Engineer: The target is phosphodeoxyriboaldolase from Lentinula: MALTDKEWKIAIEEKISQLKNTDNDGTVAAHTGGSQTKFITITHPSDPLFPSTIDHTLLKLDASSAQIDVLCYEAIRYGLKSCCVNGVHVQQVAERLHGSKSIPCAVIGFPLGASTTAVKVFEAQDAIFNGACEINMVINIGMLKYQSYTTVFNNIRAVAEECHVYQPQLHQHN

The starting minibinder is: MSKEEYEELMRIIIELMIKALAEIIEENKNSPKGKKASKAVRLKLSFPDPDGNMISFSVELPKDG

Modelled complex:
Amino acid sequence: MALTDKEWKIAIEEKISQLKNTDNDGTVAAHTGGSQTKFITITHPSDPLFPSTIDHTLLKLDASSAQIDVLCYEAIRYGLKSCCVNGVHVQQVAERLHGSKSIPCAVIGFPLGASTTAVKVFEAQDAIFNGACEINMVINIGMLKYQSYTTVFNNIRAVAEECHVYQPQLHQHN
Amino acid sequence: MSKEEYEELMRIIIELMIKALAEIIEENKNSPKGKKASKAVRLKLSFPDPDGNMISFSVELPKDG
């Protein structure tokens, strides 16, 4: 059953009230653009697992294949969680990271988040086909700020469906 | 945007993501022919903070809940 924007606003306000005592539950992370980015996470930096939480990112409009190779080498060497790149680089990243603990991550809708839902879905499908194990969707902040929550919800849901967020019948060992 | 506006938008996005994931999980329980995939892909959402840096986060829901 689809909710209207007004119904969404009510439900969100109720949930925000419930979350006031859990603001630091451990899943928020910060990224900066560039060839070698210091990852900020709500996980404490002294944690021995801290490097495995870092999304190593290169999203420059002029990123070269050689710079992408350096990104992957650094992620593997330092045990970083992922290499996060634009879609054109996803296949290269997947090939470079194969067999390592670091995973390919693709942005979609980057940087503005203003693409239509259909375009973001296709971009996610393409990235997954090329080997992405993680999708990073930029939110349509304009629709969010003007309380068009149905539009933002549908955007999130459609892309989440492409990620097969939960597939319990396909637990493969192969 | 202000820090307070950013924090409010962050909370809103989290709730929308939780609802979307919960609907997908419920829909998959009711599917007579489950969707086939070799491995689930992790989803993160992001938007800029007040300084213009892109902030990302993810939400995971319990398998049964």

Analyst: All structures and outcomes here are computed predictions, untested by experiment.

Engineer: Judge the binder variant N28H with K35A: does binding drop?

Analyst: No, predicted binding holds steady, so the starting design remains our reference. The pose shifts, and binder His28, on the helix, gains a hydrogen bond to target Glu161. Loop residue 35 loses only faint contacts.

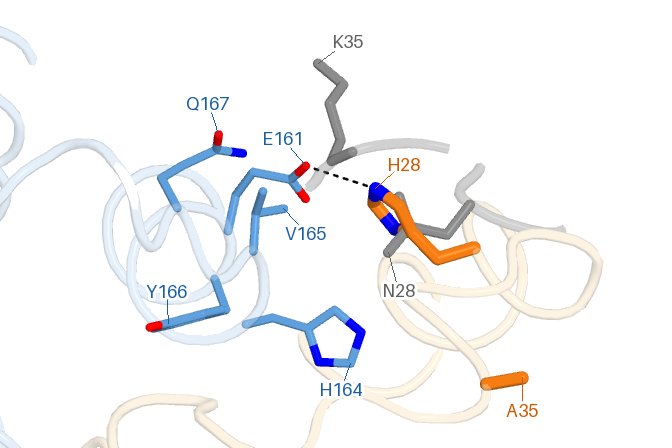
N28H and K35A near target Glu161, Tyr166 and Gln167, with old side chains gray, new ones orange and target residues blue. The close-ups each come from a single predicted structure, whose polar contacts are dashed; the text follows the consensus of the predictions, so the two can differ.

Engineer: Say we put in R11M and L45Q. Gain, loss, or no real change?

Analyst: A predicted loss. Binder position 11 meets target Ile16 either way, but strand residue Leu45 nestles against target Met137, Ile139 and Ile156, which glutamine only grazes. A polar amide probably suits that hydrophobic patch poorly.

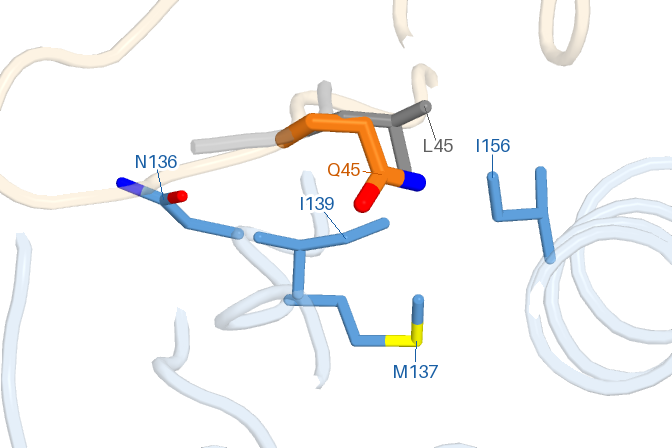
L45Q beside target Met137, Ile139 and Ile156.

Engineer: Does E8R with I24V retain, exceed or fall short of the reference's binding?

Analyst: It is predicted to exceed it and becomes the reference. On the binder helix, Arg8 newly brushes target Ile16 and Tyr149, while Val24 keeps target Ala160 and Glu161 but releases Arg157. Binder Leu16, Ala20 and Phe47 gain target Tyr149, Ile156 and Leu144, respectively. The smaller valine may let the helix resettle, though neither mutation is isolated.

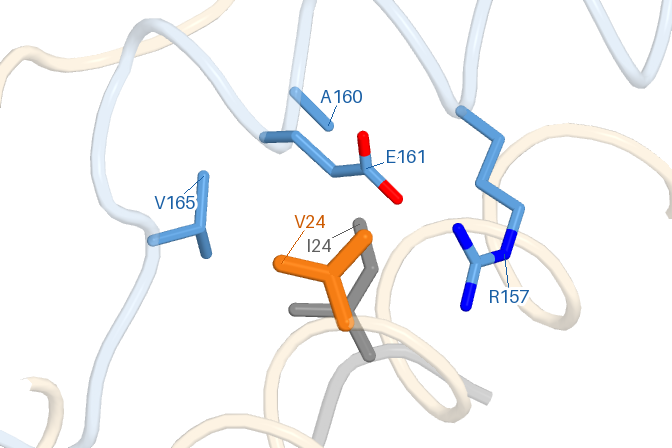
I24V beside target Arg157, Ala160 and Glu161.

Engineer: Do E7N and S38N push affinity up or down?

Analyst: Neither, the predictions suggest. Binder position 7 loses a glancing touch on target Asn24, and loop position 38 has no stable partner before or after.

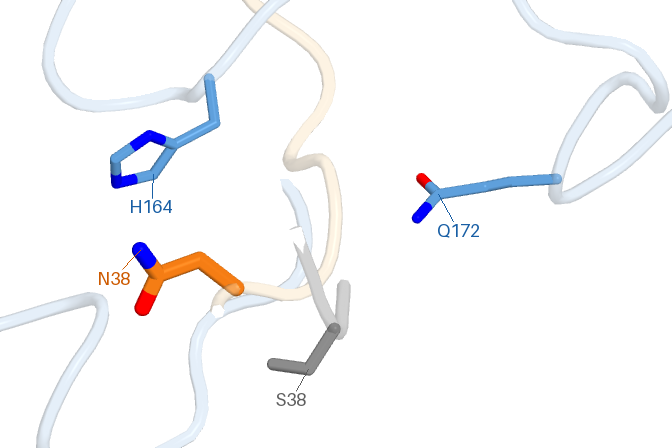
S38N with target His164 and Gln172.

Engineer: How would binding shift with I25M and L43A?

Analyst: It is expected to weaken. Binder strand residue Leu43 reaches target Ile135, Ala160 and Cys163, whereas alanine reaches only Cys163, probably leaving a gap. Helix position 25 also loses target Val165, so either mutation could contribute.

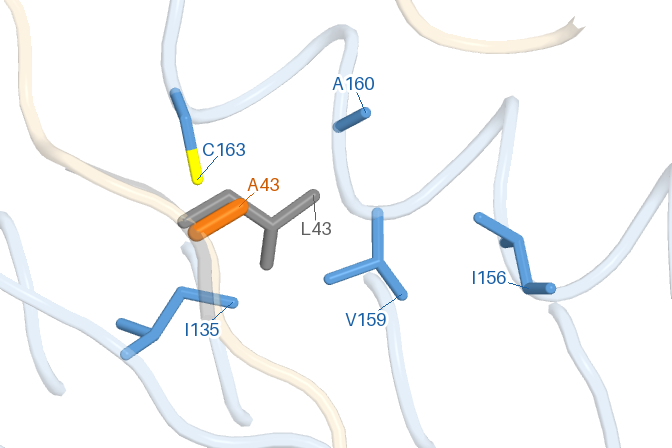
L43A beside target Ile135, Ala160 and Cys163.

Engineer: Judge E7N with A40Y: does binding drop?

Analyst: No, modelled binding stays level. Binder Asn7 now hydrogen-bonds to target Asn24, and loop position 40 trades light contacts around target His164 for packing against Leu170. Neither brings an evident benefit.

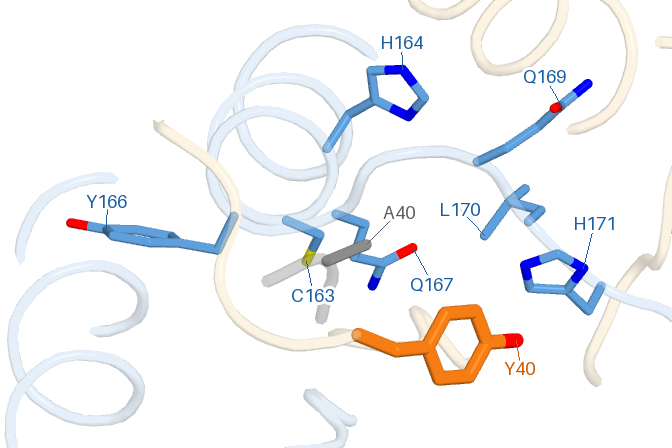
A40Y near target His164, Tyr166 and Leu170.

Engineer: Suppose we introduce L16W and L43M. Gain, loss, or no real change?

Analyst: A computed loss. Binder Trp16 keeps target Trp8 but exchanges Tyr149 and Val152 for Ala11 and Lys15. The pose shifts, and binder Leu9 leaves target Leu144 and Lys145. Binder Met43 adds target Met137 and Val159, so the bulky tryptophan displacing the helix is a plausible but unproven cause.

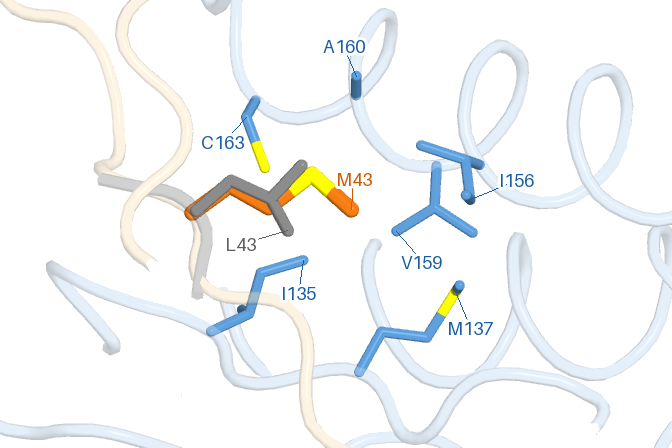
L43M among target Ile135, Met137, Val159 and Cys163.

Engineer: Does L9I with V24I match, exceed or fall short of the reference?

Analyst: Its predicted binding falls short. Binder position 9 moves from target Leu144 and Lys145 to Ile141. Restoring binder Ile24 regains target Arg157, but binder Leu16 and Ala20 lose target Tyr149 and Ile156. That fits a preference for valine at 24, although L9I could also be responsible.

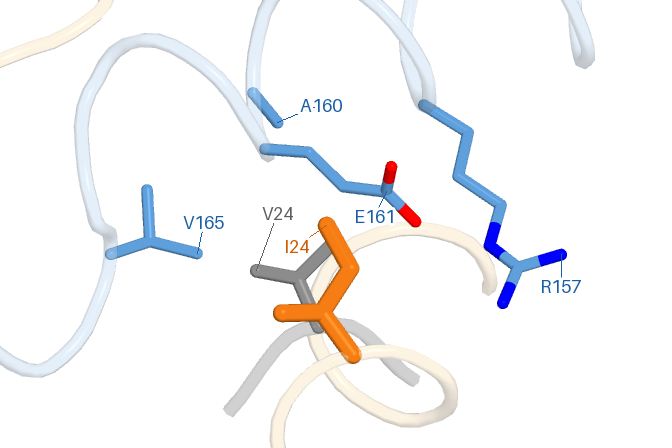
V24I beside target Arg157, Ala160 and Glu161.

Engineer: In your view, do A20F and K29L move affinity up or down?

Analyst: Neither way, as modelled. Binder Phe20 keeps target Phe153 but swaps Ile156 and Arg157 for Leu3 and Trp8, while binder Leu29 newly grazes target His164. The helix repositions, with Met10 replacing Leu9 against target Leu144, so gains and losses may cancel.

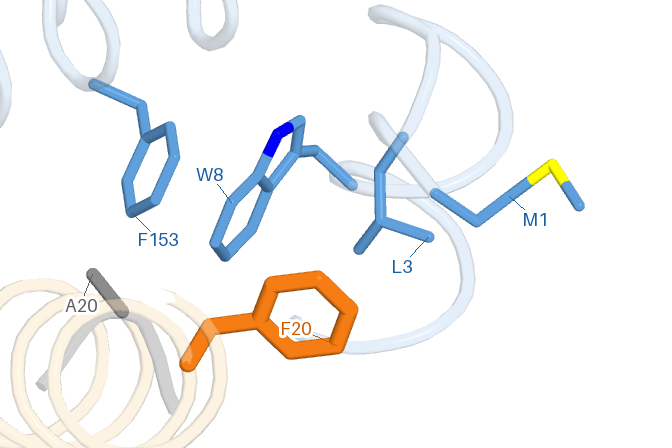
A20F near target Leu3, Trp8 and Phe153, with the old binder overlaid on the new pose.

Engineer: What would happen to binding with A37E and A40S?

Analyst: It is predicted to stay put. In the binder loop, position 37 loses a faint touch on target Tyr166, and Ser40, like alanine, only skims the region around target His164.

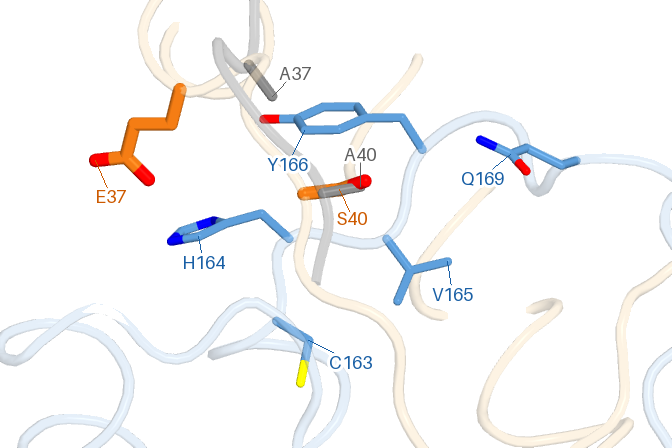
A40S and A37E near target His164, Val165 and Tyr166.

Engineer: Judge A37V with K39Q: does binding drop?

Analyst: No, it holds in the predictions. Binder Val37 rests against target His164 and Tyr166, where alanine hardly reaches, but position 39 loosens its contact with target Cys133. These loop changes may offset each other.

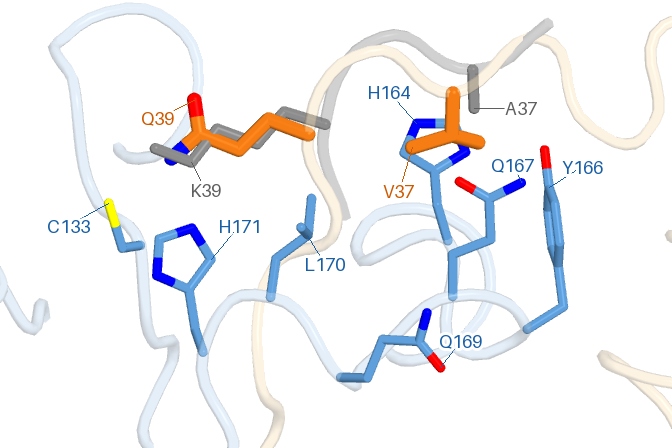
K39Q and A37V near target Cys133, His164 and Tyr166.

Engineer: Say we add A20Y and S38T. Gain, loss, or no real change?

Analyst: No real change is predicted. Binder Tyr20 meets target Leu3, Trp8 and Phe153, with much the same rearrangement as phenylalanine, and previously free position 38 reaches target Tyr166. An aromatic ring at 20 seems tolerated without helping.

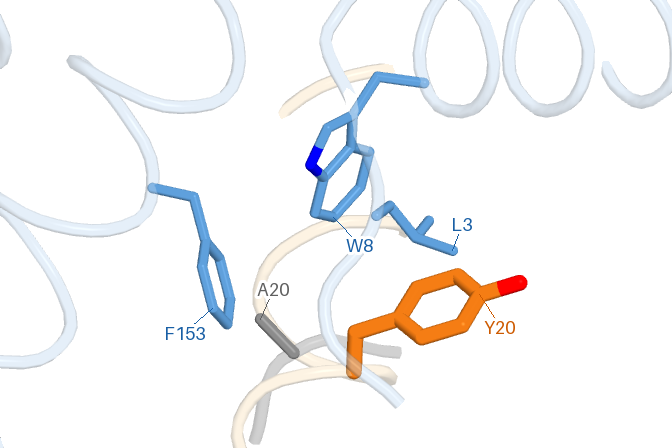
A20Y near target Leu3, Trp8 and Phe153, with the old binder overlaid on the new pose.

Engineer: Does A40S with L43I retain, exceed or fall short of the reference's binding?

Analyst: It is expected to retain it. Binder Ser40 hydrogen-bonds to the backbone of target His164. Binder Ile43 keeps target Ala160 and Cys163 and trades Ile135 for Val159, suggesting that a leucine-sized hydrophobe fills this site adequately.

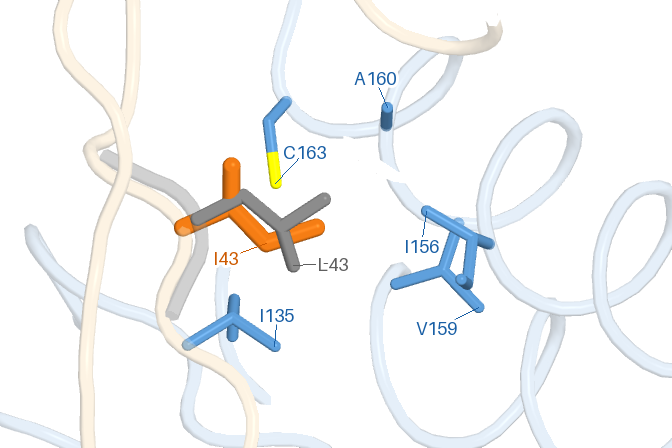
L43I among target Ile135, Val159, Ala160 and Cys163.

Engineer: Do E23M and L61S send affinity up or down?

Analyst: Down, by prediction. Binder helix residue Glu23 lies against target Phe153 and forms a salt bridge with Arg157. Methionine touches both but has no charge to pair. That seems the likelier cause, as loop position 61 merely gains a slight touch on target Gln169, though a polar residue there could also affect the binder's fold.

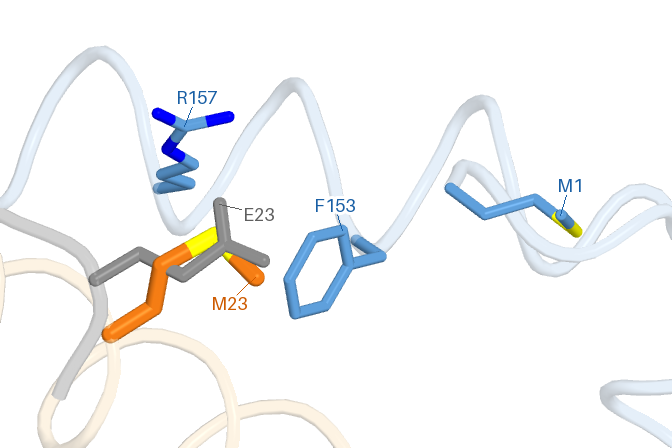
E23M beside target Phe153 and Arg157.

Engineer: How would binding respond to E7T and V59Q?

Analyst: It is predicted to weaken. Binder position 7 stops brushing target Asn24, and loop position 59 drifts from the edge of target Thr37 and Phe39 toward Tyr166. Such faint contacts explain little. The cost may be indirect, since binder Phe47 loses target Ile139 and Leu144.

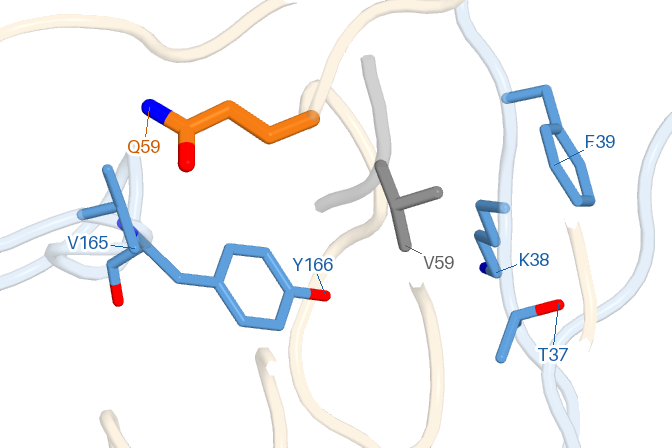
V59Q near target Thr37, Phe39 and Tyr166.

Engineer: Judge E15F with A40V: does binding drop?

Analyst: No, predicted binding climbs, and this variant becomes the reference. Binder Glu15 meets only target Lys15, whereas phenylalanine also covers target Trp8, Ala11 and Ile12, plausibly burying a hydrophobic helix face. Binder Val40 settles against target His164, and binder Asn28 and Ser38 gain hydrogen bonds to target Tyr166 and the Val165 backbone, respectively. Either mutation could drive the gain.

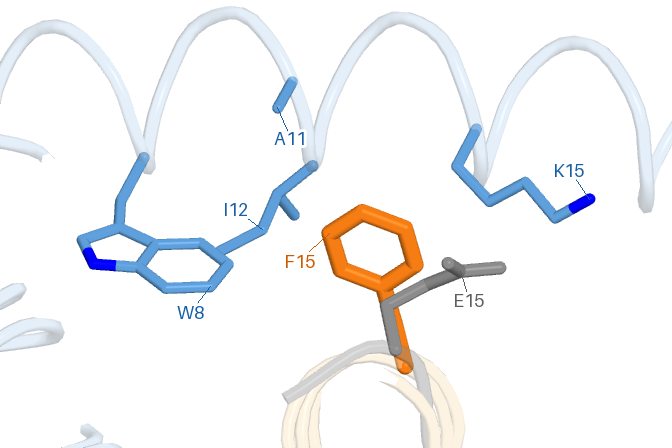
E15F beside target Trp8, Ala11, Ile12 and Lys15.

Engineer: Suppose we make F57I and K63P. Gain, loss, or no real change?

Analyst: No real change in computed binding. Neither binder position, 57 on the second strand or 63 in the tail, steadily touches the target before or after.

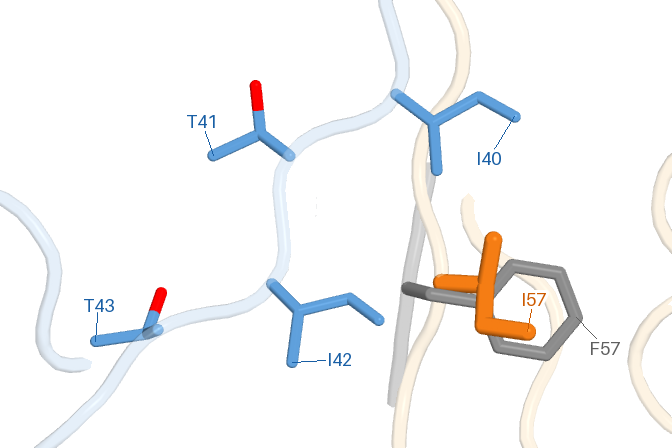
F57I with target Ile40, Thr41, Ile42 and Thr43.

Engineer: Does A37D with S38I match, exceed or fall short of the reference?

Analyst: Its predicted binding matches it. Binder Asp37 keeps target Tyr166, leaves His164 and gains a backbone hydrogen bond to Gln167. Binder Ile38 leans on target His164 but loses serine's bonds to Val165, apparently an even exchange.

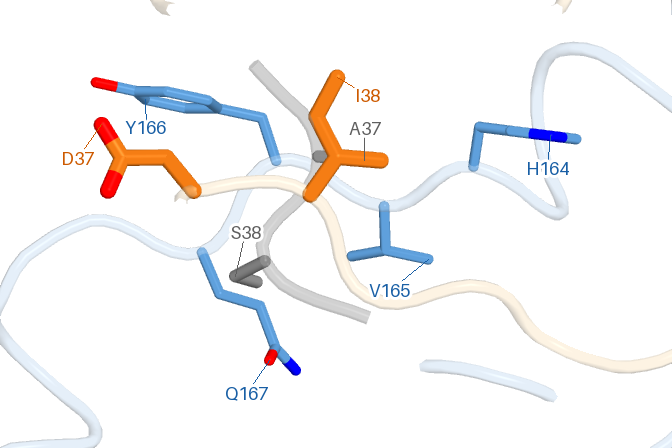
A37D and S38I near target His164 through Gln167, with the old binder overlaid on the new pose.

Engineer: Which design is best overall?

Analyst: The one carrying E8R, E15F, I24V and A40V, predicted to bind better than the start, with a confidently modelled interface: MSKEEYERLMRIIIFLMIKALAEVIEENKNSPKGKKASKVVRLKLSFPDPDGNMISFSVELPKDG

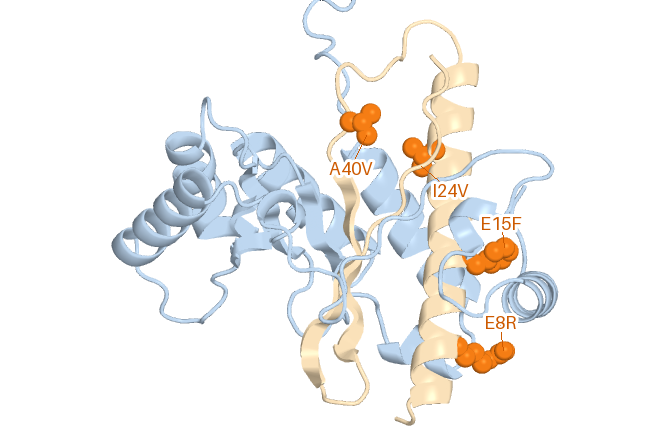
The final complex, with the target pale blue, the binder pale orange and the mutated side chains as orange spheres.

Engineer: What does this target want from a binder?

Analyst: The predictions favor a binder strand, residues 42 to 46, pairing its backbone with target Cys133 through Ile139. Binder Arg42 and Lys44 form salt bridges with target Glu134 and Asp55, while Val41, leucine or isoleucine at 43, Leu45 and Phe47 supply hydrophobic packing.

On the binder helix, they favor a nonpolar face of Leu9, Ile12, Ile13, Phe15 and Leu16, a compact Val24, and an acidic Glu23 opposite target Arg157. Binder loop positions 37 to 40 accept varied side chains, with Val40 against target His164 in the best design.

They argue against a polar residue at binder position 45, a tiny one at 43, a bulky one at 16, losing the charge at 23, or disturbing the packing of Phe47. Because the mutations come in pairs, each of these preferences remains an inference.